# Substitutions in a minibinder against a MerR family regulator

The target is a MerR family transcriptional regulator from Bacillota; the sequence here may be a single domain. The site is mostly helical and lies in its C-terminal half. All structures and binding effects below come from computation, not experiment.

Target sequence: MYSIGKLCREFSLSRSTLLYYDTIGLLTASERTQVNYRQYSEEDKKRLGQICAFREAGVPLNQIKDILDADEGMNESTILERRLNKLNQEIRYLRLQQKLIVEMLKGKNLTDKKMLMDSQTFISILKSTGLDDETLNYLHIQFEKNSPDSHQFFLEFLGLADEEIKHIRECCLQAEKRS

Starting binder, 77 residues: SRRMRLMVEIIMDTFKAPTSGEPERDLKKVREKHGVTERQFIEAAKRAMKRFGIPLGSPLSTLLVPVLAFFEVVLNQ

This is the structural model for those sequences.
């Protein structure tokens, strides 16, 4: 059995936080002492560990309670994977909102060249960060060596023509054989 | 050079074909590999988008922003 003070120290939580968890039914002490002090079981400590893991992942308390109460057998890894999937969906939605706001702020200039990203702009921005031609050449060689499928994806993503892609990859294979 | 190798590694990590269909899960692995916290990454991504005027919703910008964020955090450590 664990006192509230011991759990606070072990999990770096305030007493007010644990008392709030009790108030909202997220974590309720299993027992109380003769003088009405809260006592937490090993199962309570395990549940607090799950709560803390969800908190560190940024899951709101109401969602933590709902997940933990609805899933008797769900392990911590599965719960965090569900949260990550929700985060991915929220991020996609927020990026759409950002796009709409940018369009509203720029008005009639939404079709301006700066609003469109092409391979030349992509590479130009990378070069402005210090990625020189030597580093770019090394990138292609290492990409082909380590993951040909990812290299093909990268070149297609940049919008290069099929013949340009074949040429670049052939050059990388020649350089790879020398090393 | 160490800088050149890190830049190349970051780009390759970011452009690996997704294995899970969950791009944030793949991105978390890249952050952990390079010792980048989520807070550091998000703030660097915001700065990169503002600095370069990167438009949202383009497939190129969706992958470019993570690369620039990692460059800022990793190459300046």
């Amino acid at each position: 059995m664990y006192s509230i003070g011991k759990l606070c120290r072990e999990f770096s939580l305030s007493r007010s936080t644990l008392l709030y968890y009790d108030t909202i039914g997220l974590l309720t002490a299993s027992e109380r002492t003769q003088v009405n002090y809260r006592q937490y079981s090993e199962e309570d400590k395990k549940r607090l560990g799950q709560i803390c893991a969800f908190r560190e992942a940024g899951v709101p308390l109401n969602q933590i309670k709902d997940i933990l109460d609805a899933d008797e057998g769900m392990n911590e890894s599965t719960i965090l994977e569900r949260r990550l999937n929700k985060l991915n969906q929220e991020i996609r939605y927020l990026r759409l909102q950002q796009k709409l706001i940018v369009e509203m702020l720029k008005g009639k200039n939404l079709t301006d060249k700066k609003m469109l990203m092409d391979s030349q702009t992509f590479i130009s921005i990378l070069k402005s960060t210090g990625l020189d031609d030597e580093t770019l050449n090394y990138l292609h060689i290492q990409f082909e060596k380590n993951s040909p499928d990812s290299h093909q994806f990268f070149l297609e993503f940049l919008g290069l023509a099929d013949e340009e892609i074949k040429h670049i990859r052939e050059c990388c294979l020649q350089a790879e054989k020398r090393s | 050079s160490r800088r050149m190798r890190l830049m190349v590694e970051i780009i390759m990590d970011t452009f690996k074909a997704p294995t899970s269909g969950e791009p944030e899960r793949d991105l978390k692995k890249v952050r952990e590999k390079h010792g980048v916290t989520e807070r550091q990454f998000i703030e660097a991504a915001k700065r990169a988008m503002k600095r370069f005027g990167i438009p949202l919703g383009s497939p190129l910008s969706t992958l470019l922003v993570p690369v620039l964020a990692f460059f800022e955090v990793v190459l300046n450590q």

The binder initially meets the target mainly through helices 1 and 4. Each mutant is compared with the parent sequence, meaning the best design so far.

## The periphery of the interface

E22->N removes a charge from a binder loop, at a position with no lasting target contact. Predicted binding is essentially unchanged, and the substitution is not kept. N22 makes no steady contact either, so the small exchange of contacts elsewhere, as the pose shifts, appears to even out.

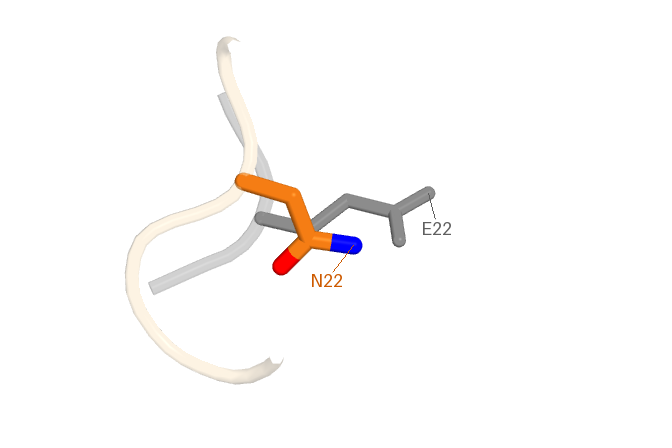
E22->N, with the old side chain gray and the new one orange; target residues, blue in these close-ups, are too distant to appear. Only one of the repeated predictions is pictured each time, with dashes for its possible hydrogen bonds; the text goes by what most predictions agree on, which may be fewer bonds.

P18->Y/K50->R/S61->A changes positions in helices 1, 3 and 4, none in steady contact with the target. The mutant is a better predicted binder and becomes the parent sequence. The binder repositions, A61 grazes target M117, and binder T19 meets target F153. Y18 and R50 hold no contact in this pose. Removing a helix proline might help, but the substitutions cannot be credited separately.

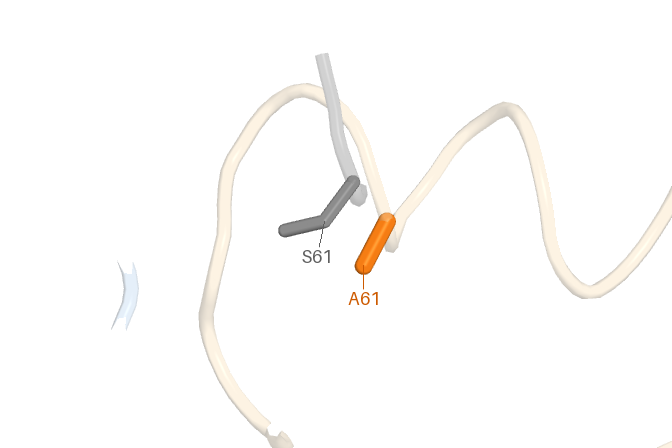
S61->A, with no target residue near enough to draw.

## Helix 4 and the surface around target F122

In M7->Q/L63->A/L64->F, the outgoing M7 lies against target G130 and L131, L63 against F122 and F157, and L64 against M117, F122, I125 and L126. The result is a predicted loss. In a shifted pose, Q7 retains only target L131, A63 only F157, and F64 touches F122 and F157. Binder L60 also leaves target F122. Together the changes probably loosen the fit to this nonpolar surface.

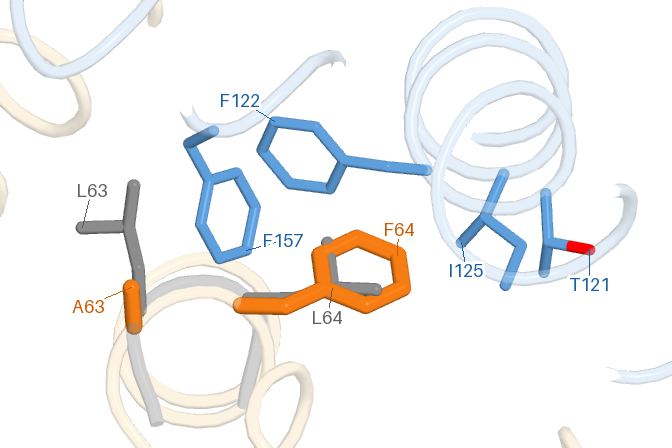
L64->F and L63->A beside target T121, F122, I125 and F157.

F15->M/L60->F/L64->Y again replaces L64, along with F15, which sits among target F143, F153, F154 and F157, and L60, which touches M117, D118, F122 and F157. This is a far poorer predicted binder. M15 loses target F157, and the pose moves, taking F60 toward L100 and M115. Y64 hydrogen-bonds to the target's S119 backbone but abandons M117, I125 and L126. The rings may be too bulky to sit where the leucines do.

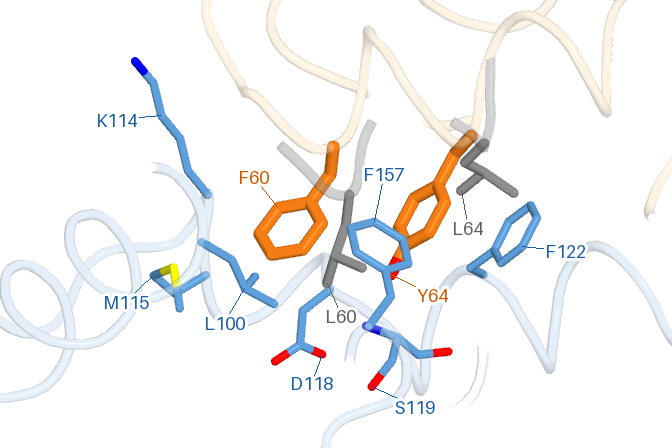
L60->F and L64->Y near target L100, M115, S119, F122 and F157.

## The flanks of helix 4

K16->Q/P55->N/E72->D alters a loop proline resting on target K114 and M115, plus two helical residues without steady contacts. It gives a predicted gain, and all three substitutions are carried forward. Q16 brushes target F143 and S150, N55 and D72 hold no contact, and binder F71 leaves target T129. The contacts do not explain the gain.

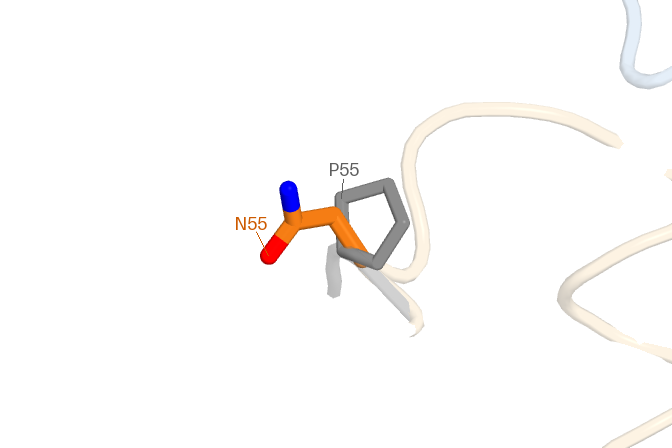
P55->N, with no target residue within drawing range.

P66->L replaces a helix 4 proline that has no regular partner on the target. The mutant is a better predicted binder and takes over as the parent sequence. The pose shifts, and L66 lightly touches target L100. So slight a contact suggests another cause: leucine restores the backbone NH that proline lacks, which may steady the helix and its placement.

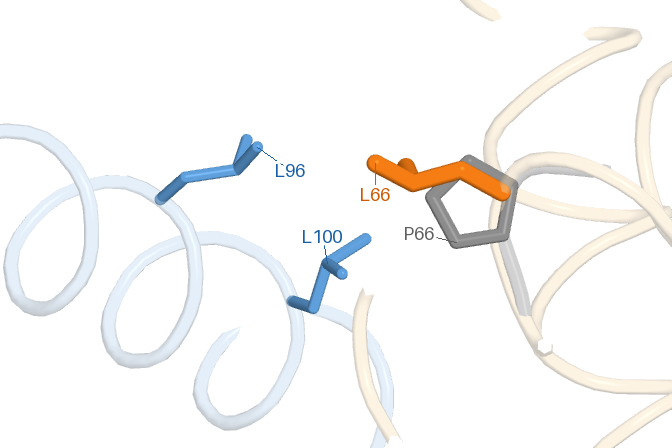
P66->L near target L96 and L100.

## Helix 1 and the following loop

I11->Y puts an aromatic ring where the binder's isoleucine meets target L139. The predicted loss is large. Y11 reaches target F122, L126, F143 and F154 as well as L139, and new contacts appear elsewhere, including a hydrogen bond from binder T62 to target Q97. The added contacts do not account for a loss; plausibly the ring crowds this nonpolar pocket or buries its hydroxyl without a partner.

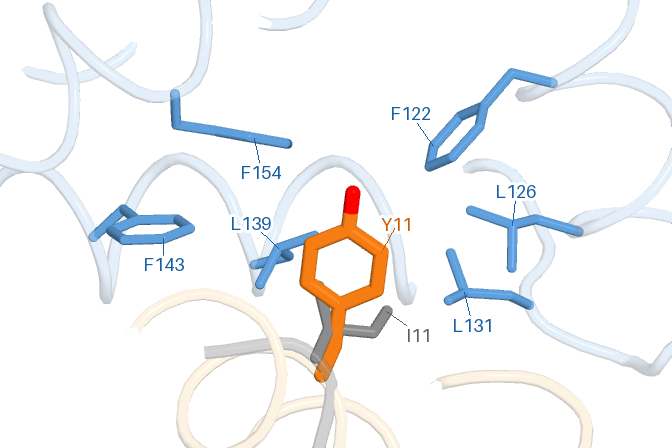
I11->Y among target F122, L126, L139, F143 and F154.

G21->M adds a side chain to a loop glycine whose backbone hydrogen-bonds to target R92. There is no clear predicted change, so the parent sequence stays. M21 rests on target I91 instead, perhaps an even trade of polar for nonpolar contact.

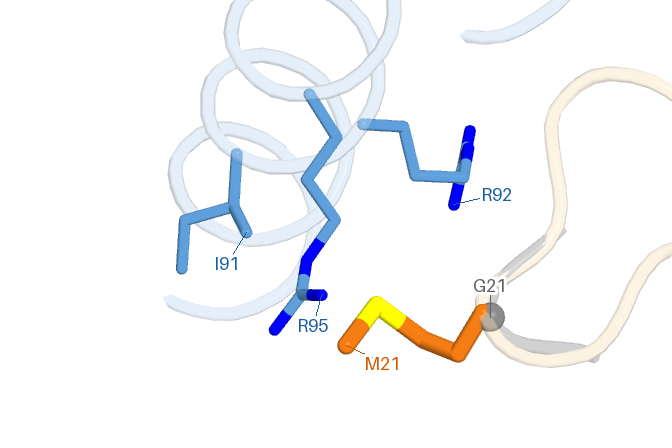
G21->M beside target I91, R92 and R95.

F15->L/Y18->T/L64->I changes F15 in the target's phenylalanine cluster, L64 on the surface around target F122, and Y18, which by now lies against target Y93, L96 and F157. The mutant is a much poorer predicted binder. I64 keeps the leucine's partners, but L15 loses target F157 and T18 only skims L96. Methionine at 15 also loses F157, suggesting that the ring supplies useful reach, though neither mutant isolates it.

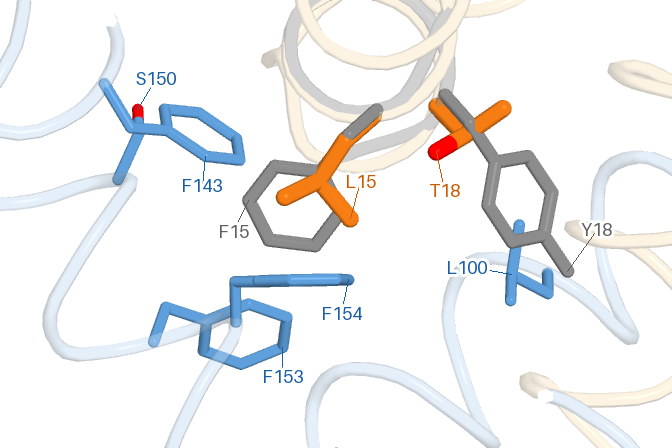
F15->L and Y18->T with target L100, F143, S150, F153 and F154.

## Around target M117 and F157

L60->F/A61->G/L63->Y acts on helix 4, where L60 touches target M117, D118, F122, F157 and L158, A61 touches M117, and L63 touches F122 and F157. A predicted loss follows. F60 trades target D118 for L100 and S119, Y63 adds F154, and G61 hardly reaches M117. The pose shifts, possibly to accommodate the rings, and glycine may also weaken the helix.

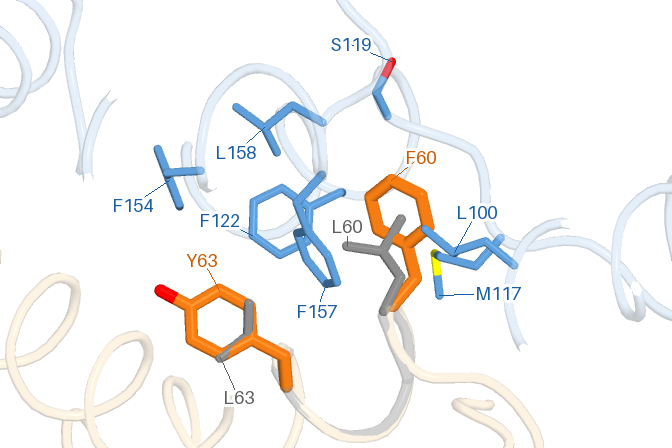
L60->F and L63->Y near target M117, F122, F154, F157 and L158.

R51->K swaps positive side chains at a helix 3 position without a steady target contact. Predicted binding holds level, and the parent sequence is retained. K51 likewise has no partner, which probably explains the tolerance. A new hydrogen bond from binder Q16 to target S150 brings no evident benefit.

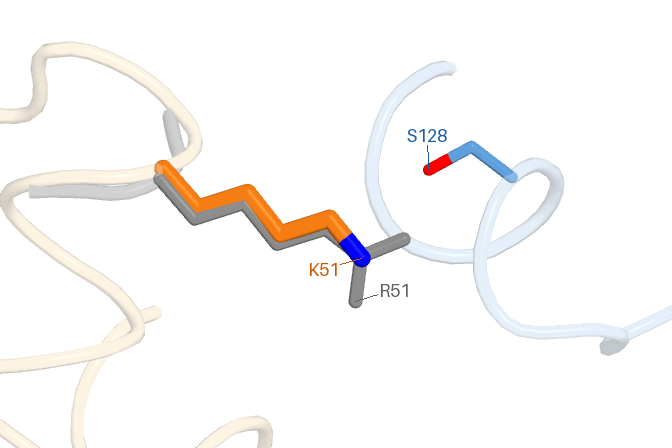
R51->K near target S128.

V8->M/M12->L/L60->R combines another replacement of L60 with two in helix 1, where V8 touches target Y138 and L139, and M12 spans L139, Q142, F143 and N146. This mutant is a poorer predicted binder. M8 keeps the valine's partners, L12 retains only target F143, and binder M4 and R5 leave target Y138. R60 hydrogen-bonds to the backbone of target M117, F157 and L158. Those bonds may not repay placing a charge in nonpolar surroundings, or the thinner contact along helix 1.

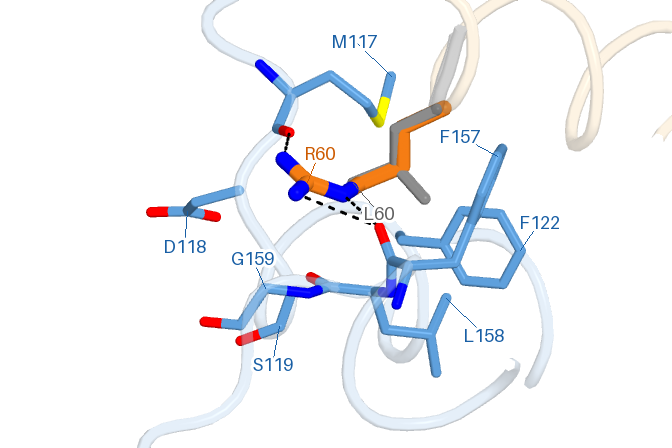
L60->R beside target M117, F122, F157 and L158.

## Helix 3 and the rim of the site

I42->T shrinks a helix 3 residue that leans on target E103. The prediction is about the same, and the change is set aside. T42 loses the contact, suggesting that it contributes little.

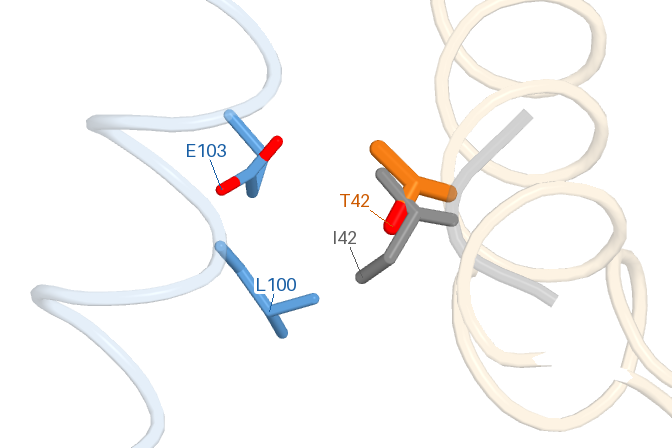
I42->T near target L100 and E103.

Y18->F/E38->G/K46->Y removes the hydroxyl from Y18, next to target Y93, L96 and F157, and changes two helix 3 residues. E38 has no steady contact, while K46 touches target M104 and N109 and makes a backbone hydrogen bond with the latter. The outcome is a large predicted loss. The mutant cannot be placed reliably on the target, so its contacts offer no explanation. Glycine might destabilize helix 3, but any of the substitutions could be responsible.

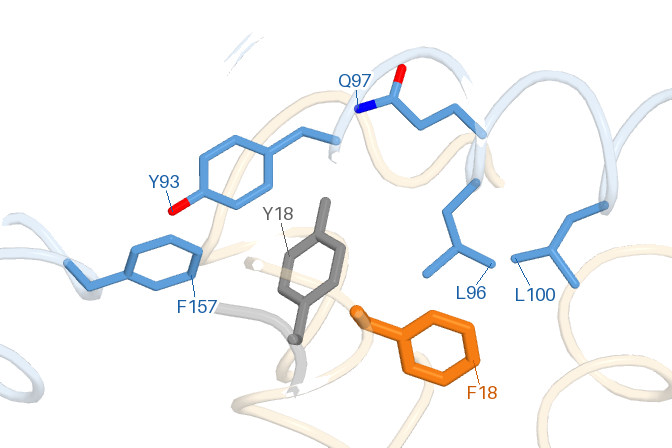
Y18->F, laid onto the parent's pose, with target Y93, L96, Q97, L100 and F157.

V8->W/K46->Y/F71->M repeats the substitution at K46, enlarges V8 beside target Y138 and L139, and replaces F71, which just reaches target L126, T129 and L131. Predicted binding suffers a large loss. W8 extends to target Q142 and N146, while binder M12 loses target L139 and Q142. Y46 moves to target L96, and M71 remains marginal. Tryptophan may displace M12, although K46->Y, shared with the previous mutant, is also a suspect.

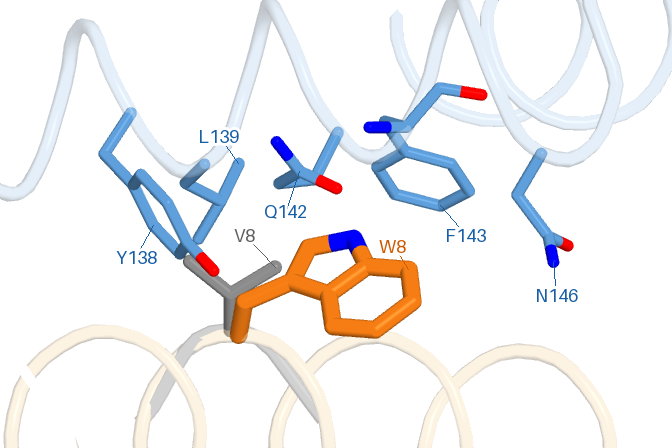
V8->W against target Y138, L139, Q142, F143 and N146.

Y18->H/K46->E/T62->I revisits Y18, on target Y93, L96 and F157, and K46, on M104 and N109, and alters T62, which skims Q97 and L100. The mutant is an equivalent predicted binder and is not adopted. In the shifted pose, H18 only brushes target F157, E46 has no contact, and I62 settles against L100. Either I62 compensates or the contacts of Y18 and K46 are dispensable, so their removal alone is a doubtful explanation for the earlier losses.

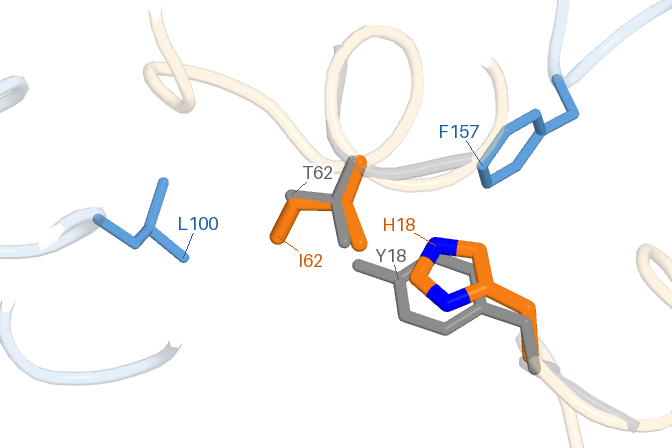
Y18->H and T62->I with target L100 and F157.

I42->Y/M49->R/L63->V replaces residues touching target E103, M104, and the F122 and F157 pair, respectively. Neither a gain nor a loss is predicted, and the parent sequence stands. Y42 and R49 lose contact as the binder shifts, while V63 keeps both phenylalanines. Binder Q16 gains target F143 and S150, and P59 gains L96. These helix 3 contacts seem replaceable, and a smaller branched side chain appears adequate at 63.

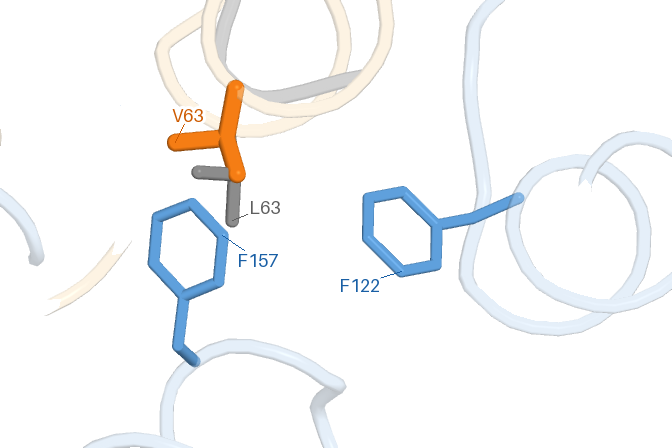
L63->V beside target F122 and F157.

## The start of helix 1

M4->K puts a charge where methionine lies along target E134, T135 and Y138. Predicted binding barely moves, and the substitution is not kept. K4 retains target T135 and forms a salt bridge with D132, which may offset the lost packing at this acidic edge.

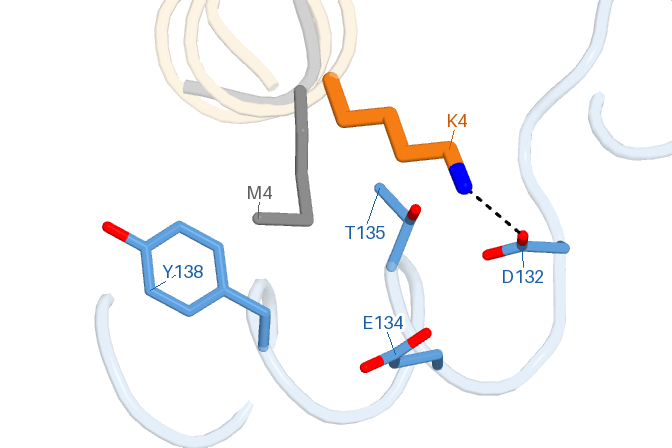
M4->K near target D132, E134, T135 and Y138.

## What the target wants

The best design carries K16->Q/P18->Y/K50->R/P55->N/S61->A/P66->L/E72->D. It is a far better predicted binder than the start, with a confidently modelled interface.

Final binder: SRRMRLMVEIIMDTFQAYTSGEPERDLKKVREKHGVTERQFIEAAKRAMRRFGINLGSPLATLLVLVLAFFDVVLNQ

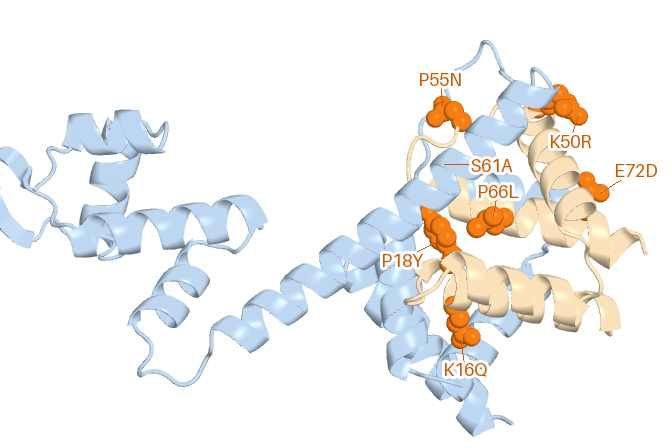
The final complex, target pale blue and binder pale orange, with side chains that differ from the start as orange spheres.

The predictions favor a closely fitted nonpolar face on helices 1 and 4. On helix 1, they favor compact V8 and I11 by target L139, a long M12 reaching toward Q142 and N146, and an aromatic F15 among F143, F153, F154 and F157. On helix 4, they favor leucines at 60 and 64 against target M117 and F122, with leucine or valine at 63. Leucine is preferred to proline at 66.

The edges look more permissive. Binder positions 4, 21, 22, 42 and 51 each accept a single substitution with little predicted effect, and 18, 46, 49 and 62 tolerate some changes in combination.

The predictions argue against tyrosine at 11. Less certainly, because these come only in combinations, they disfavor rings at 8, 46, 60, 63 and 64, arginine at 60, nonaromatic residues at 15, and glycine within helices. Extra contacts often accompany poorer predicted binding here, so matching the shape of the site appears to matter more than touching more of it.